The target is a flavin reductase-like domain-containing protein. Its site combines helices, strands and loops, with several acidic side chains and exposed backbone groups.

Target sequence: MNHLQDVPLAKAYLLLNHGPSTLVTSEHDGVANVMAAAWVMPLDFDPPKLMLVLDRNTWSRHLVEGSGAFVIQLPSRRQAELTLTVGSNNGGEMDKFARFDIAQGRARKIAAPIVEGCLAYLECKVIAEPHNQDKYDLFIAEVVAAYADERAFSNGRWHFPDDELRTIHYQAGGAFFATGEAFQVSRG

The binder is an antibody Fv, starting from: VH: QVQLVQSGAEVKKPGASVKVSCKASGYTSTNYGINWVRQAPRQGLEWMGMIAMNTGSTRYAQKFKDRVTMTRDTSTSTVYMELSSLRSEDTAVYYCARRVYSGLLIEREYWGQGTLVTVSS VL: DIVMTQTPLSLSVTPGQPASISCRSSESPLFPRSSRFLYWYLHKPGQPPQLLIYLLSNRLSGVPDRFSGSGSGTDFTLKISRVEAEDVGVYYCMQDLHNISTFGGGTKVEIK

Modelled complex:
């Protein structure tokens, strides 16, 4: 059952506002990789931009430098073990999709795989900022497509009727938090 | 059958520009990069830059960054390399090249036939 | 950009004897647990360059096993265990860290 619905680009930043852990996919010259990334944040909302730290010692860094594109996807609590597994293994030494039987689809606007079953996807094109990339491993990118699982994200808000559909937040050493219960604060 | 076919030889005067084309055939995907490499007479190989066919993203060698522009046309699977403010030392054979992986192994690297650009006063 | 320095400039080899070509980089294109962005090419006049070794030590399919690449840090070596007549040409090391490629100056290999 496909629950993915388009997210208006001007609202794409809302997918990342609460700071979830992500998976990053990339592809260049017919070679693909997936990695875990916690250092992703929105940078602007219209047009939407985000930043991603890509360690210079990763295979994904090489692929993104060649292609100029990547996909950010938000794993659910159900996918926490997968997130740890792909974050703990080097894509330059193995094909992670085959090795870990990762179900993959295709991105809509850029040439890259996506990890099937994630809660949201942000397809990104790199904006060239050579100093930031060379010195700080920092990539700035424009979001060119965004879509999310309507069961967990709709009307610009996250809601989690199923604990397995919660976004996750990486601590360290394999420990995660799941996103807690939403609450509203009113002006007094 | 995978093939890279480049435009023909050119003769230019100093100060002019040259635009060399490289047409990729035998592919339907745009998920690849095209590299440009040149060799001047009795000189070594020099990498000039690359362009991603899908995004148009470019990376240039520092030596050429102010004079080279690479563009592509996805509808014709063609890449263009334009070098401006030509000098006699830009006389060289210019190659386009593409690498293909199968998994983590390079399956093959394809090279165009080369384009001689002669810059003479 | 990373500067690649090759030695020797030329090498004259008796058929059947080994050859060794050195390459030094101004900055390491190798990373622990990641990727090894070092390559070796052979260029014969009248032909496009031919990739022999990729990612430090992997032979491209169809390249004879007499060719081997190795190295660590900033020092790299291409070895030909027994040089044959078809091996004549100019050999280049190349690195492509961060998708900025640079070639070494080349080493001409000739048969005595």
């Amino acid at each position: 059952m496909n629950h993915l619905q388009d997210v208006p680009l001007a609202k794409a930043y809302l997918l990342l506002n609460h700071g979830p852990s992500t998976l990053v996919t990339s592809e260049h010259d017919g070679v693909a990789n997936v990695m875990a990334a916690a250092w992703v944040m929105p940078l602007d909302f219209d047009p939407p931009k985000l930043m991603l730290v890509l360690d210079r010692n990763t295979w994904s860094r090489h692929l993104v430098e060649g292609s100029g594109a990547f996909v950010i996807q938000l794993p659910s609590r159900r996918q926490a073990e997968l997130t740890l597994t792909v974050g703990s293994n080097n894509g330059g030494e193995m094909d992670k999709f085959a090795r870990f039987d990762i179900a993959q689809g295709r991105a809509r606007k850029i040439a890259a795989p996506i990890v099937e079953g994630c809660l949201a996807y942000l397809e990104c094109k790199v904006i060239a900022e050579p100093h930031n990339q060379d010195k700080y491993d920092l990539f700035i990118a424009e979001v060119v497509a965004a879509y999310a699982d309507e069961r967990a994200f709709s009307n610009g808000r996250w809601h989690f009727p199923d604990d397995e559909l919660r976004t996750i937040h990486y601590q360290a050493g394999g420990a995660f938090f799941a996103t807690g219960e939403a609450f509203q604060v009113s002006r007094g | 059958q995978v093939q890279l076919v480049q435009s023909g030889a050119e003769v230019k005067k100093p100060g002019a520009s040259v635009k060399v084309s490289c047409k990729a055939s035998g592919y339907t995907s745009t998920n690849y990069g095209i590299n440009w490499v040149r060799q001047a007479p009795r000189q070594g190989l020099e990498w000039m830059g690359m362009i991603a066919m899908n995004t148009g993203s470019t990376r240039y060698a520092q030596k050429f960054k102010d004079r080279v522009t690479m563009t592509r046309d996805t509808s014709t699977s063609t890449v263009y390399m334009e070098l401006s403010s030509l000098r006699s030392e830009d006389t060289a054979v210019y190659y386009c090249a593409r690498r293909v992986y199968s998994g983590l192994l390079i399956e093959r690297e394809y090279w165009g036939q080369g384009t001689l650009v002669t810059v003479s006063s | 950009d990373i500067v690649m320095t090759q030695t020797p400039l030329s090498l004259s080899v008796t058929p059947g004897q080994p050859a060794s070509i050195s390459c030094r980089s101004s900055e390491s294109p190798l990373f622990p647990r990641s990727s090894r962005f070092l390559y070796w090419y052979l260029h014969k006049p009248g032909q496009p360059p031919q990739l022999l070794i990729y990612l430090l030590s992997n032979r491209l399919s169809g390249v004879p096993d007499r060719f081997s690449g190795s190295g660590s840090g900033t020092d790299f070596t291409l070895k030909i265990s027994r040089v044959e007549a078809e091996d004549v040409g100019v050999y280049y090391c190349m690195q492509d860290l961060h998708n900025i490629s640079t070639f070494g100056g080349g080493t001409k290999v000739e048969i005595k």

The prefixes H: and L: mark the binder's heavy and light chains, and unprefixed residues belong to the target. Numbering runs sequentially along each chain. All structures and binding effects here are computed predictions, not measurements. Each trial is compared with the template, the best design so far.

## Trial 1: Leucine in CDR-L3

Q: How would predicted binding shift if the binder took on L:p.Asp96Leu?

A: It would likely weaken. L:Asp96 only grazes target His62, and leucine replaces its charge with a hydrophobic group. The variant cannot be placed reliably on the target, so the cause is unclear. The starting design remains the template.

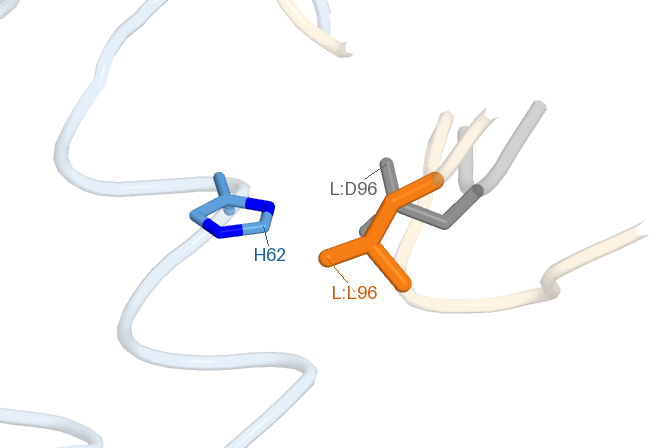
L:p.Asp96Leu beside target His62, with the old side chain gray, the new one orange and the target blue. Dashes in these pictures mark polar contacts in a single prediction; the text follows the consensus of the predictions, so the two can differ.

## Trial 2: Three loops at once

Q: Should the combination of H:p.Met50His, L:p.Phe31His and L:p.His98Asn be avoided?

A: Yes, predicted binding drops sharply. In the template, H:Met50 rests on Gly66, L:Phe31 lies against Arg56 and Asn57, and L:His98 touches Arg56 and hydrogen-bonds to Glu65. Disturbing this packing may be costly, but no dependable pose emerges and no single substitution can be blamed.

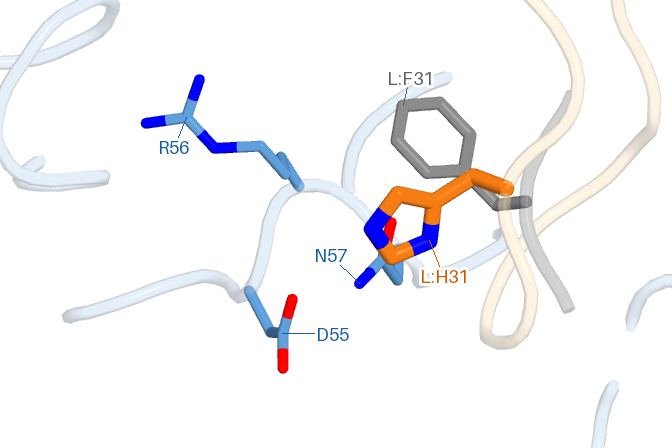
L:p.Phe31His laid onto the template's pose, near target Asp55, Arg56 and Asn57.

## Trial 3: Tryptophan in CDR-H3

Q: Would H:p.Leu104Trp be a step backward for this binder?

A: Yes, modelled binding worsens. Tryptophan meets the same Glu93 and Met94 as leucine, so its bulk finds no new partner. Elsewhere, H:Asn31 gains a backbone hydrogen bond with Asp29 while L:Phe31 loses Arg56, suggesting that the large ring nudges the fit.

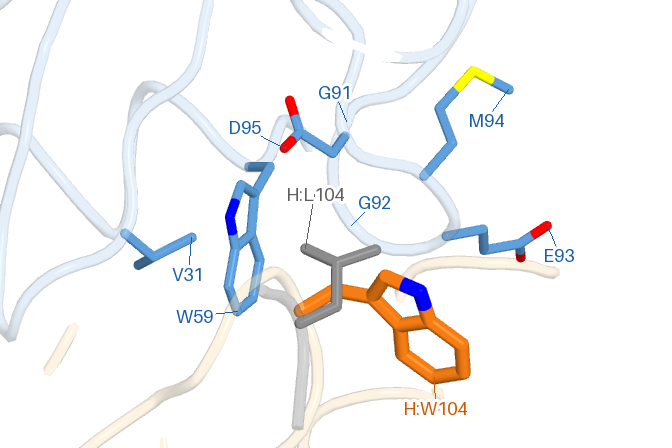
H:p.Leu104Trp near target Val31, Trp59 and the stretch from Gly91 to Asp95.

## Trial 4: Valine in CDR-H2

Q: Would the H:p.Asn54Val variant be preferred over the template for engaging the target?

A: No, the template is predicted to bind far better. H:Asn54 merely brushes Ile110 and Ala111, and the variant has no reliable pose, so contacts do not explain the loss. Perhaps the loop needs a polar side chain or a shape that branched valine resists.

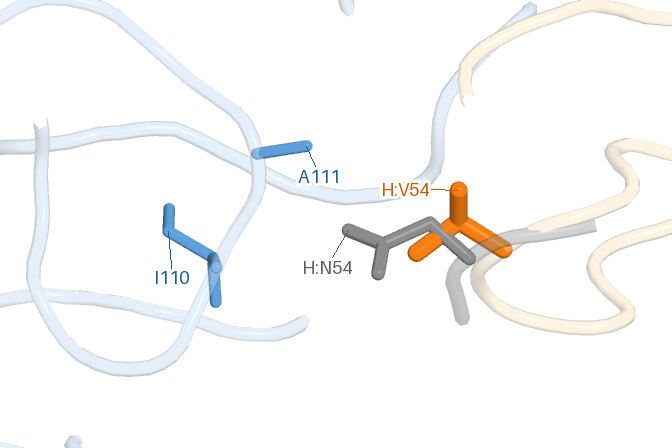
H:p.Asn54Val beside target Ile110 and Ala111.

## Trial 5: Two tyrosines and a glycine

Q: Does a variant with H:p.Tyr32Phe, H:p.Tyr101Phe and H:p.Gly103Asn gain or lose predicted affinity?

A: It is predicted to lose a great deal. In the template, H:Tyr101 sits against Asp29 and Val31, while H:Tyr32 and H:Gly103 skim the same target segment. Removing two hydroxyls and a flexible glycine could upset that fit, though the variant's placement is too uncertain to tell.

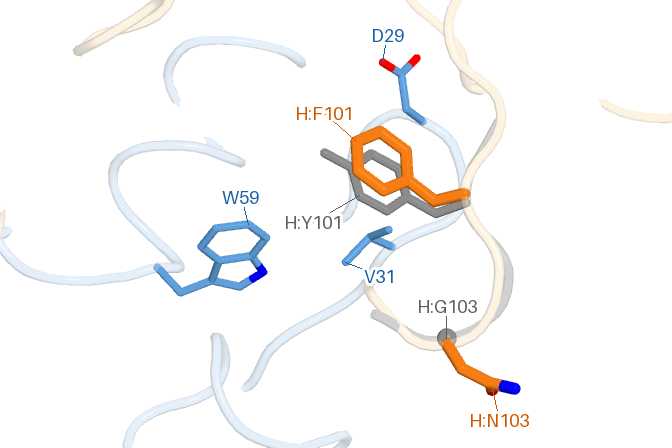
H:p.Tyr101Phe and H:p.Gly103Asn with target Asp29, Val31 and Trp59.

## Trial 6: Larger side chains in CDR-H3 and CDR-L1

Q: How would predicted binding shift with H:p.Leu104Tyr, L:p.Phe31Tyr and L:p.Ser34Arg?

A: It would likely weaken. H:Tyr104 adds Gly92 to leucine's partners, and L:Arg34 leans on Asn57 and bonds through its backbone to Asn90. L:Arg36 also gains a salt bridge with Glu93, while L:Tyr31 loses phenylalanine's contact with Arg56. These changes are mostly gains and do not readily explain the decline.

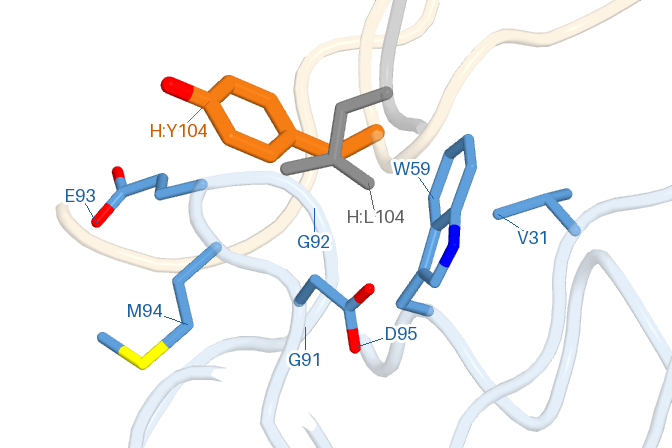
H:p.Leu104Tyr among target residues including Gly92, Glu93 and Met94.

## Trial 7: A charge reversal and two rings

Q: Should H:p.Arg99Asp with L:p.Phe31Ser and L:p.His98Val be avoided?

A: Yes, computed binding falls steeply. H:Arg99 lies at the edge of target Asp29, where another aspartate could be repelled. The light chain also gives up both rings that touch Arg56, including the histidine that bonds to Glu65. Without a trustworthy pose, each remains only a possible cause.

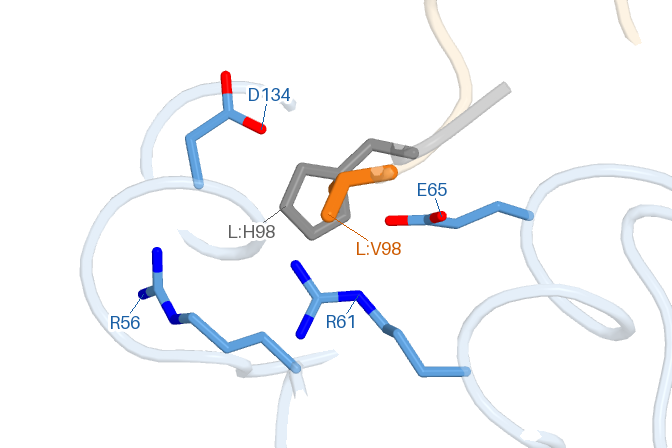
L:p.His98Val laid onto the template's pose, near target Arg56, Arg61, Glu65 and Asp134.

## Trial 8: Changes in CDR-H2 and CDR-L1

Q: Would combining H:p.Met50Asp, L:p.Arg33Tyr and L:p.Phe37Asn be a step backward?

A: Yes, predicted binding becomes much worse. In the template, H:Met50 covers Gly66, L:Phe37 nestles against Trp59 and His62, and the L:Arg33 backbone bonds to Asn90. The variant yields no convincing pose. Small polar groups may be poor replacements for the hydrophobic methionine and phenylalanine.

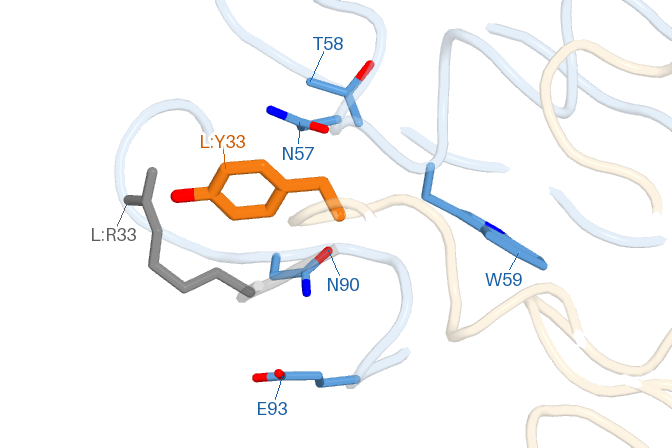
L:p.Arg33Tyr laid onto the template's pose, near target Asn57, Trp59, Asn90 and Glu93.

## Trial 9: Across the heavy-chain loops

Q: Would a variant with H:p.Asn31Met, H:p.Ala52Gln and H:p.Tyr101His be preferred over the template?

A: No, the template is expected to bind far better. H:Asn31 hydrogen-bonds to Glu27, which a methionine side chain cannot do. Glutamine may crowd Ser67, and histidine changes the ring facing Asp29 and Val31. These are inferences, since the variant's binding geometry is unresolved.

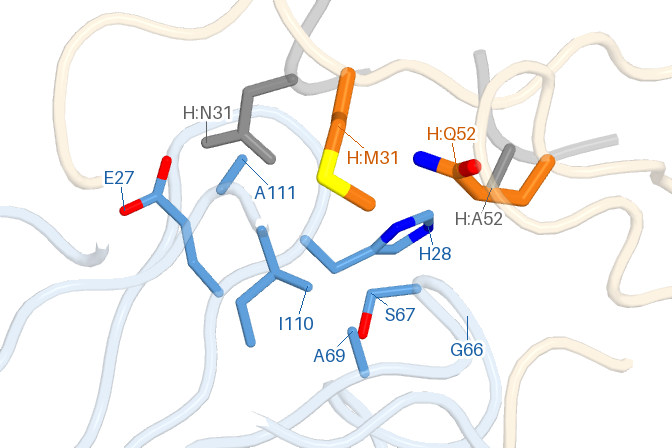
H:p.Asn31Met and H:p.Ala52Gln with target residues including Glu27, Ser67 and Ala111.

## Trial 10: Phenylalanine in CDR-L2

Q: Does the L:p.Leu60Phe variant gain or lose predicted affinity?

A: It gains predicted affinity and becomes the template. Neither leucine nor phenylalanine keeps a consistent contact with the target here, so any benefit is presumably indirect.

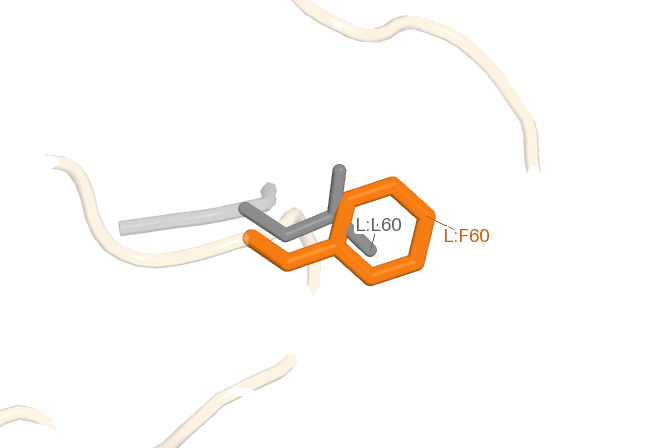
L:p.Leu60Phe, with no target residue close enough to draw.

## Trial 11: CDR-L3 leucine in a new background

Q: How would predicted binding shift if the new template took on L:p.Asp96Leu?

A: It would likely weaken, so the template stays. Leucine only grazes His62, just as aspartate does, and H:Arg59 picks up contact with Glu65. Nothing in these contacts clearly accounts for the loss.

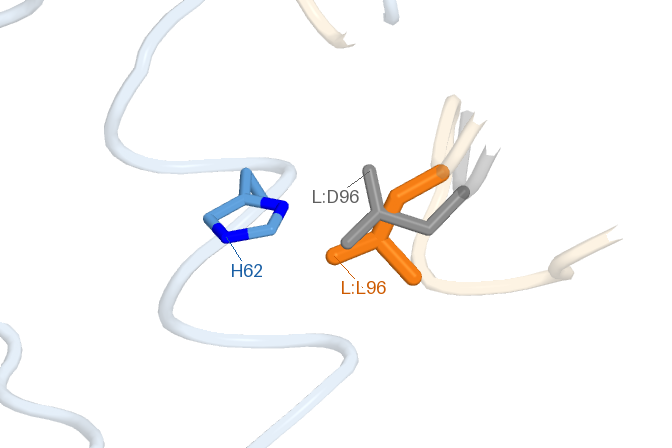
L:p.Asp96Leu next to target His62.

## Trial 12: Two charges and a methionine

Q: Should the set of H:p.Tyr32Lys, H:p.Ala52Met and L:p.His98Asp be avoided?

A: Yes, predicted binding drops heavily. The antibody adopts a different pose: H:Met52 meets Glu27 and Gly30 instead of Ser67, and H:Lys32 brushes Gly30. L:Asp98 exchanges histidine's contacts with Arg56 and Glu65 for a backbone bond with Gly66. Crowding at Ser67 or repulsion from Glu65 could drive the move.

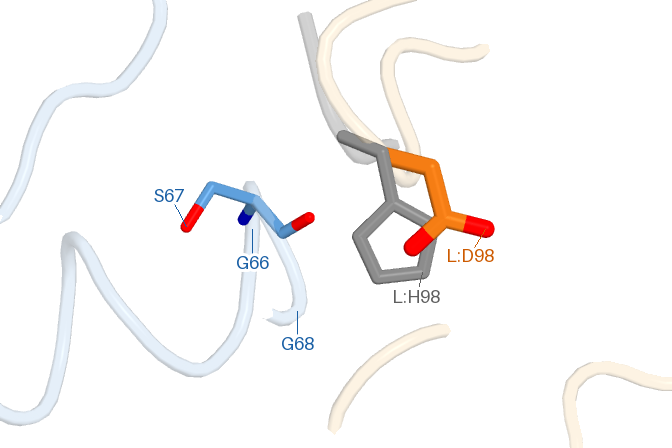
L:p.His98Asp near target Gly66, Ser67 and Gly68, with the old binder laid onto the new pose.

## Trial 13: Serine, lysine and leucine

Q: Would H:p.Ala52Ser, H:p.Leu104Lys and L:p.Asp96Leu together be a step backward?

A: No, they are a predicted step forward, and all three enter the template. H:Ser52 keeps alanine's packing against Ser67 and adds a hydrogen bond to its backbone. H:Asn54 now bonds to the Ala111 backbone, while H:Asn31 trades its Ala111 contact for a backbone bond with Asp29.

H:Lys104 leaves Glu93 and Met94 and only skims Gly92, whereas L:Leu96 settles against His62. That leucine is unfavorable alone in both earlier backgrounds, so it may depend on its companions or simply be outweighed by them. No one substitution can take the credit.

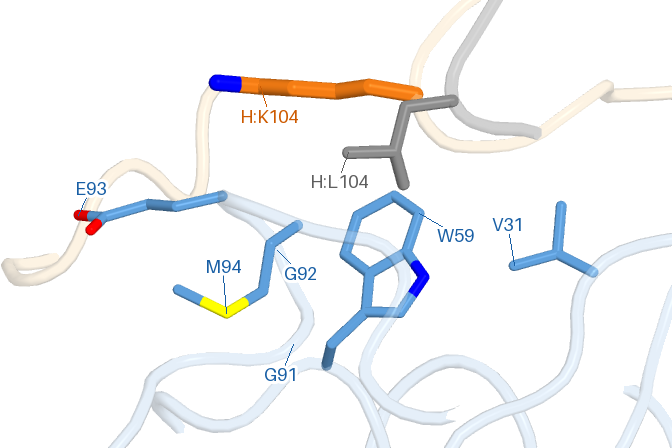
H:p.Leu104Lys with target residues including Gly92, Glu93 and Met94.

## Trial 14: Valine in CDR-L1

Q: Would the L:p.Ser34Val variant be preferred over the template?

A: No, predicted binding is about the same, and the template stays. Serine hardly reaches Glu93, whereas valine fits against Asn57, Thr58 and Trp59. However, L:His98 loses its contact with Arg56, which may cancel the gain.

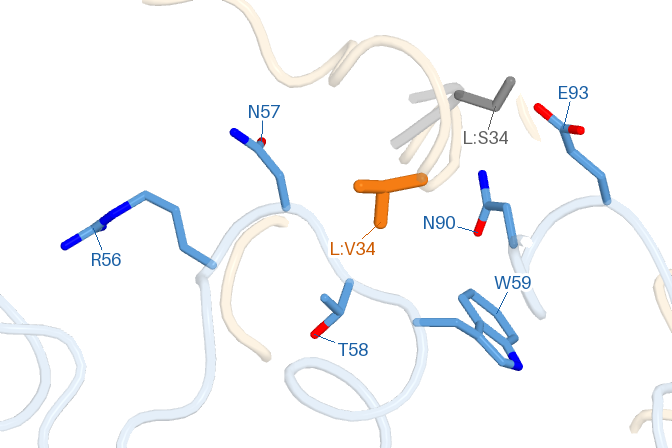
L:p.Ser34Val with target residues including Asn57, Thr58, Trp59 and Glu93.

## Trial 15: Glycine in CDR-L3

Q: Does the L:p.His98Gly variant gain or lose predicted affinity?

A: It suffers a large predicted loss and is set aside. Without the ring, packing against Arg56 and the hydrogen bond to Glu65 disappear. L:Asn99 also loses a hydrogen bond to His62, and H:Thr55 parts from Lys125. The histidine therefore seems to steady the wider interface, though glycine's flexibility may contribute too.

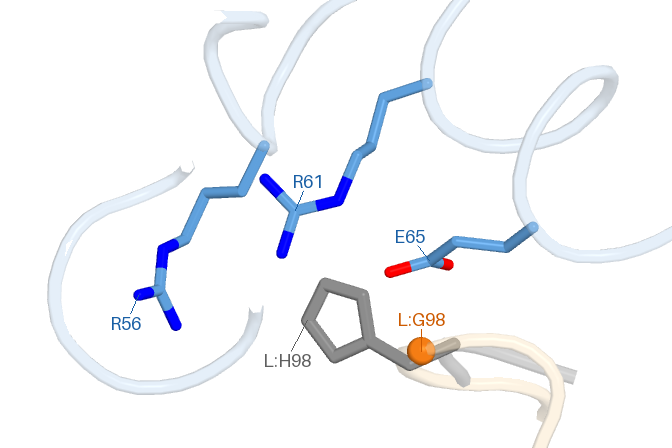
L:p.His98Gly beside target Arg56, Arg61 and Glu65.

## What this target wants

The best design comes from trial 13 and carries H:p.Ala52Ser, H:p.Leu104Lys, L:p.Leu60Phe and L:p.Asp96Leu. It is predicted to bind far better than the start, with moderate confidence in its interface.

Final sequence: VH: QVQLVQSGAEVKKPGASVKVSCKASGYTSTNYGINWVRQAPRQGLEWMGMISMNTGSTRYAQKFKDRVTMTRDTSTSTVYMELSSLRSEDTAVYYCARRVYSGKLIEREYWGQGTLVTVSS VL: DIVMTQTPLSLSVTPGQPASISCRSSESPLFPRSSRFLYWYLHKPGQPPQLLIYLLSNRFSGVPDRFSGSGSGTDFTLKISRVEAEDVGVYYCMQLLHNISTFGGGTKVEIK

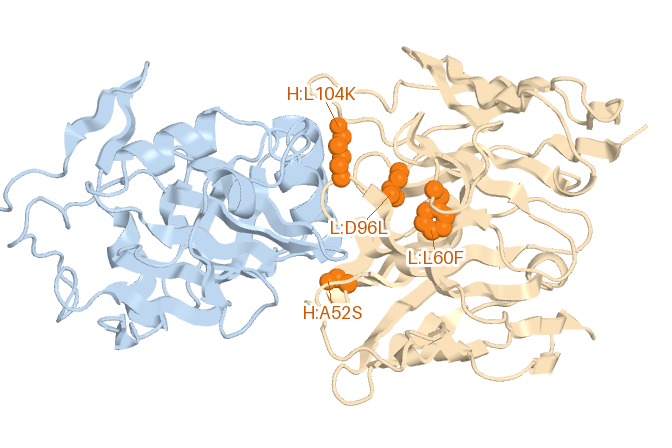
The final complex, with the target pale blue, the binder pale orange and the substituted side chains as orange spheres.

On the light chain, the predictions favor rings against the target's helical patch and neighboring loop. The clearest case is L:His98, which both packs against Arg56 and hydrogen-bonds to Glu65. L:Phe37 covers Trp59 and His62, and L:Phe31 meets Asn57, though both are varied only in combinations. Hydrogen bonds from L:Asn99 to His62 and from the L:Arg33 backbone to Asn90 support them.

On the heavy chain, they favor compact polar side chains: H:Asn31 for Glu27, H:Ser52 and H:Thr55 for the Ser67 backbone, and H:Asn54 for the Ala111 backbone. Hydrophobic H:Met50 rests on Gly66, and aromatic H:Tyr101 lies against Asp29 and Val31. Away from the target, phenylalanine is preferred to leucine at L:60.

The predictions argue against glycine at L:98, valine at H:54 and tryptophan at H:104, and more tentatively against long side chains at H:52 or acids facing Asp29 and Glu65. L:Leu96 is favored only as part of the set with H:Ser52 and H:Lys104, and extra contacts alone do not guarantee better predicted binding.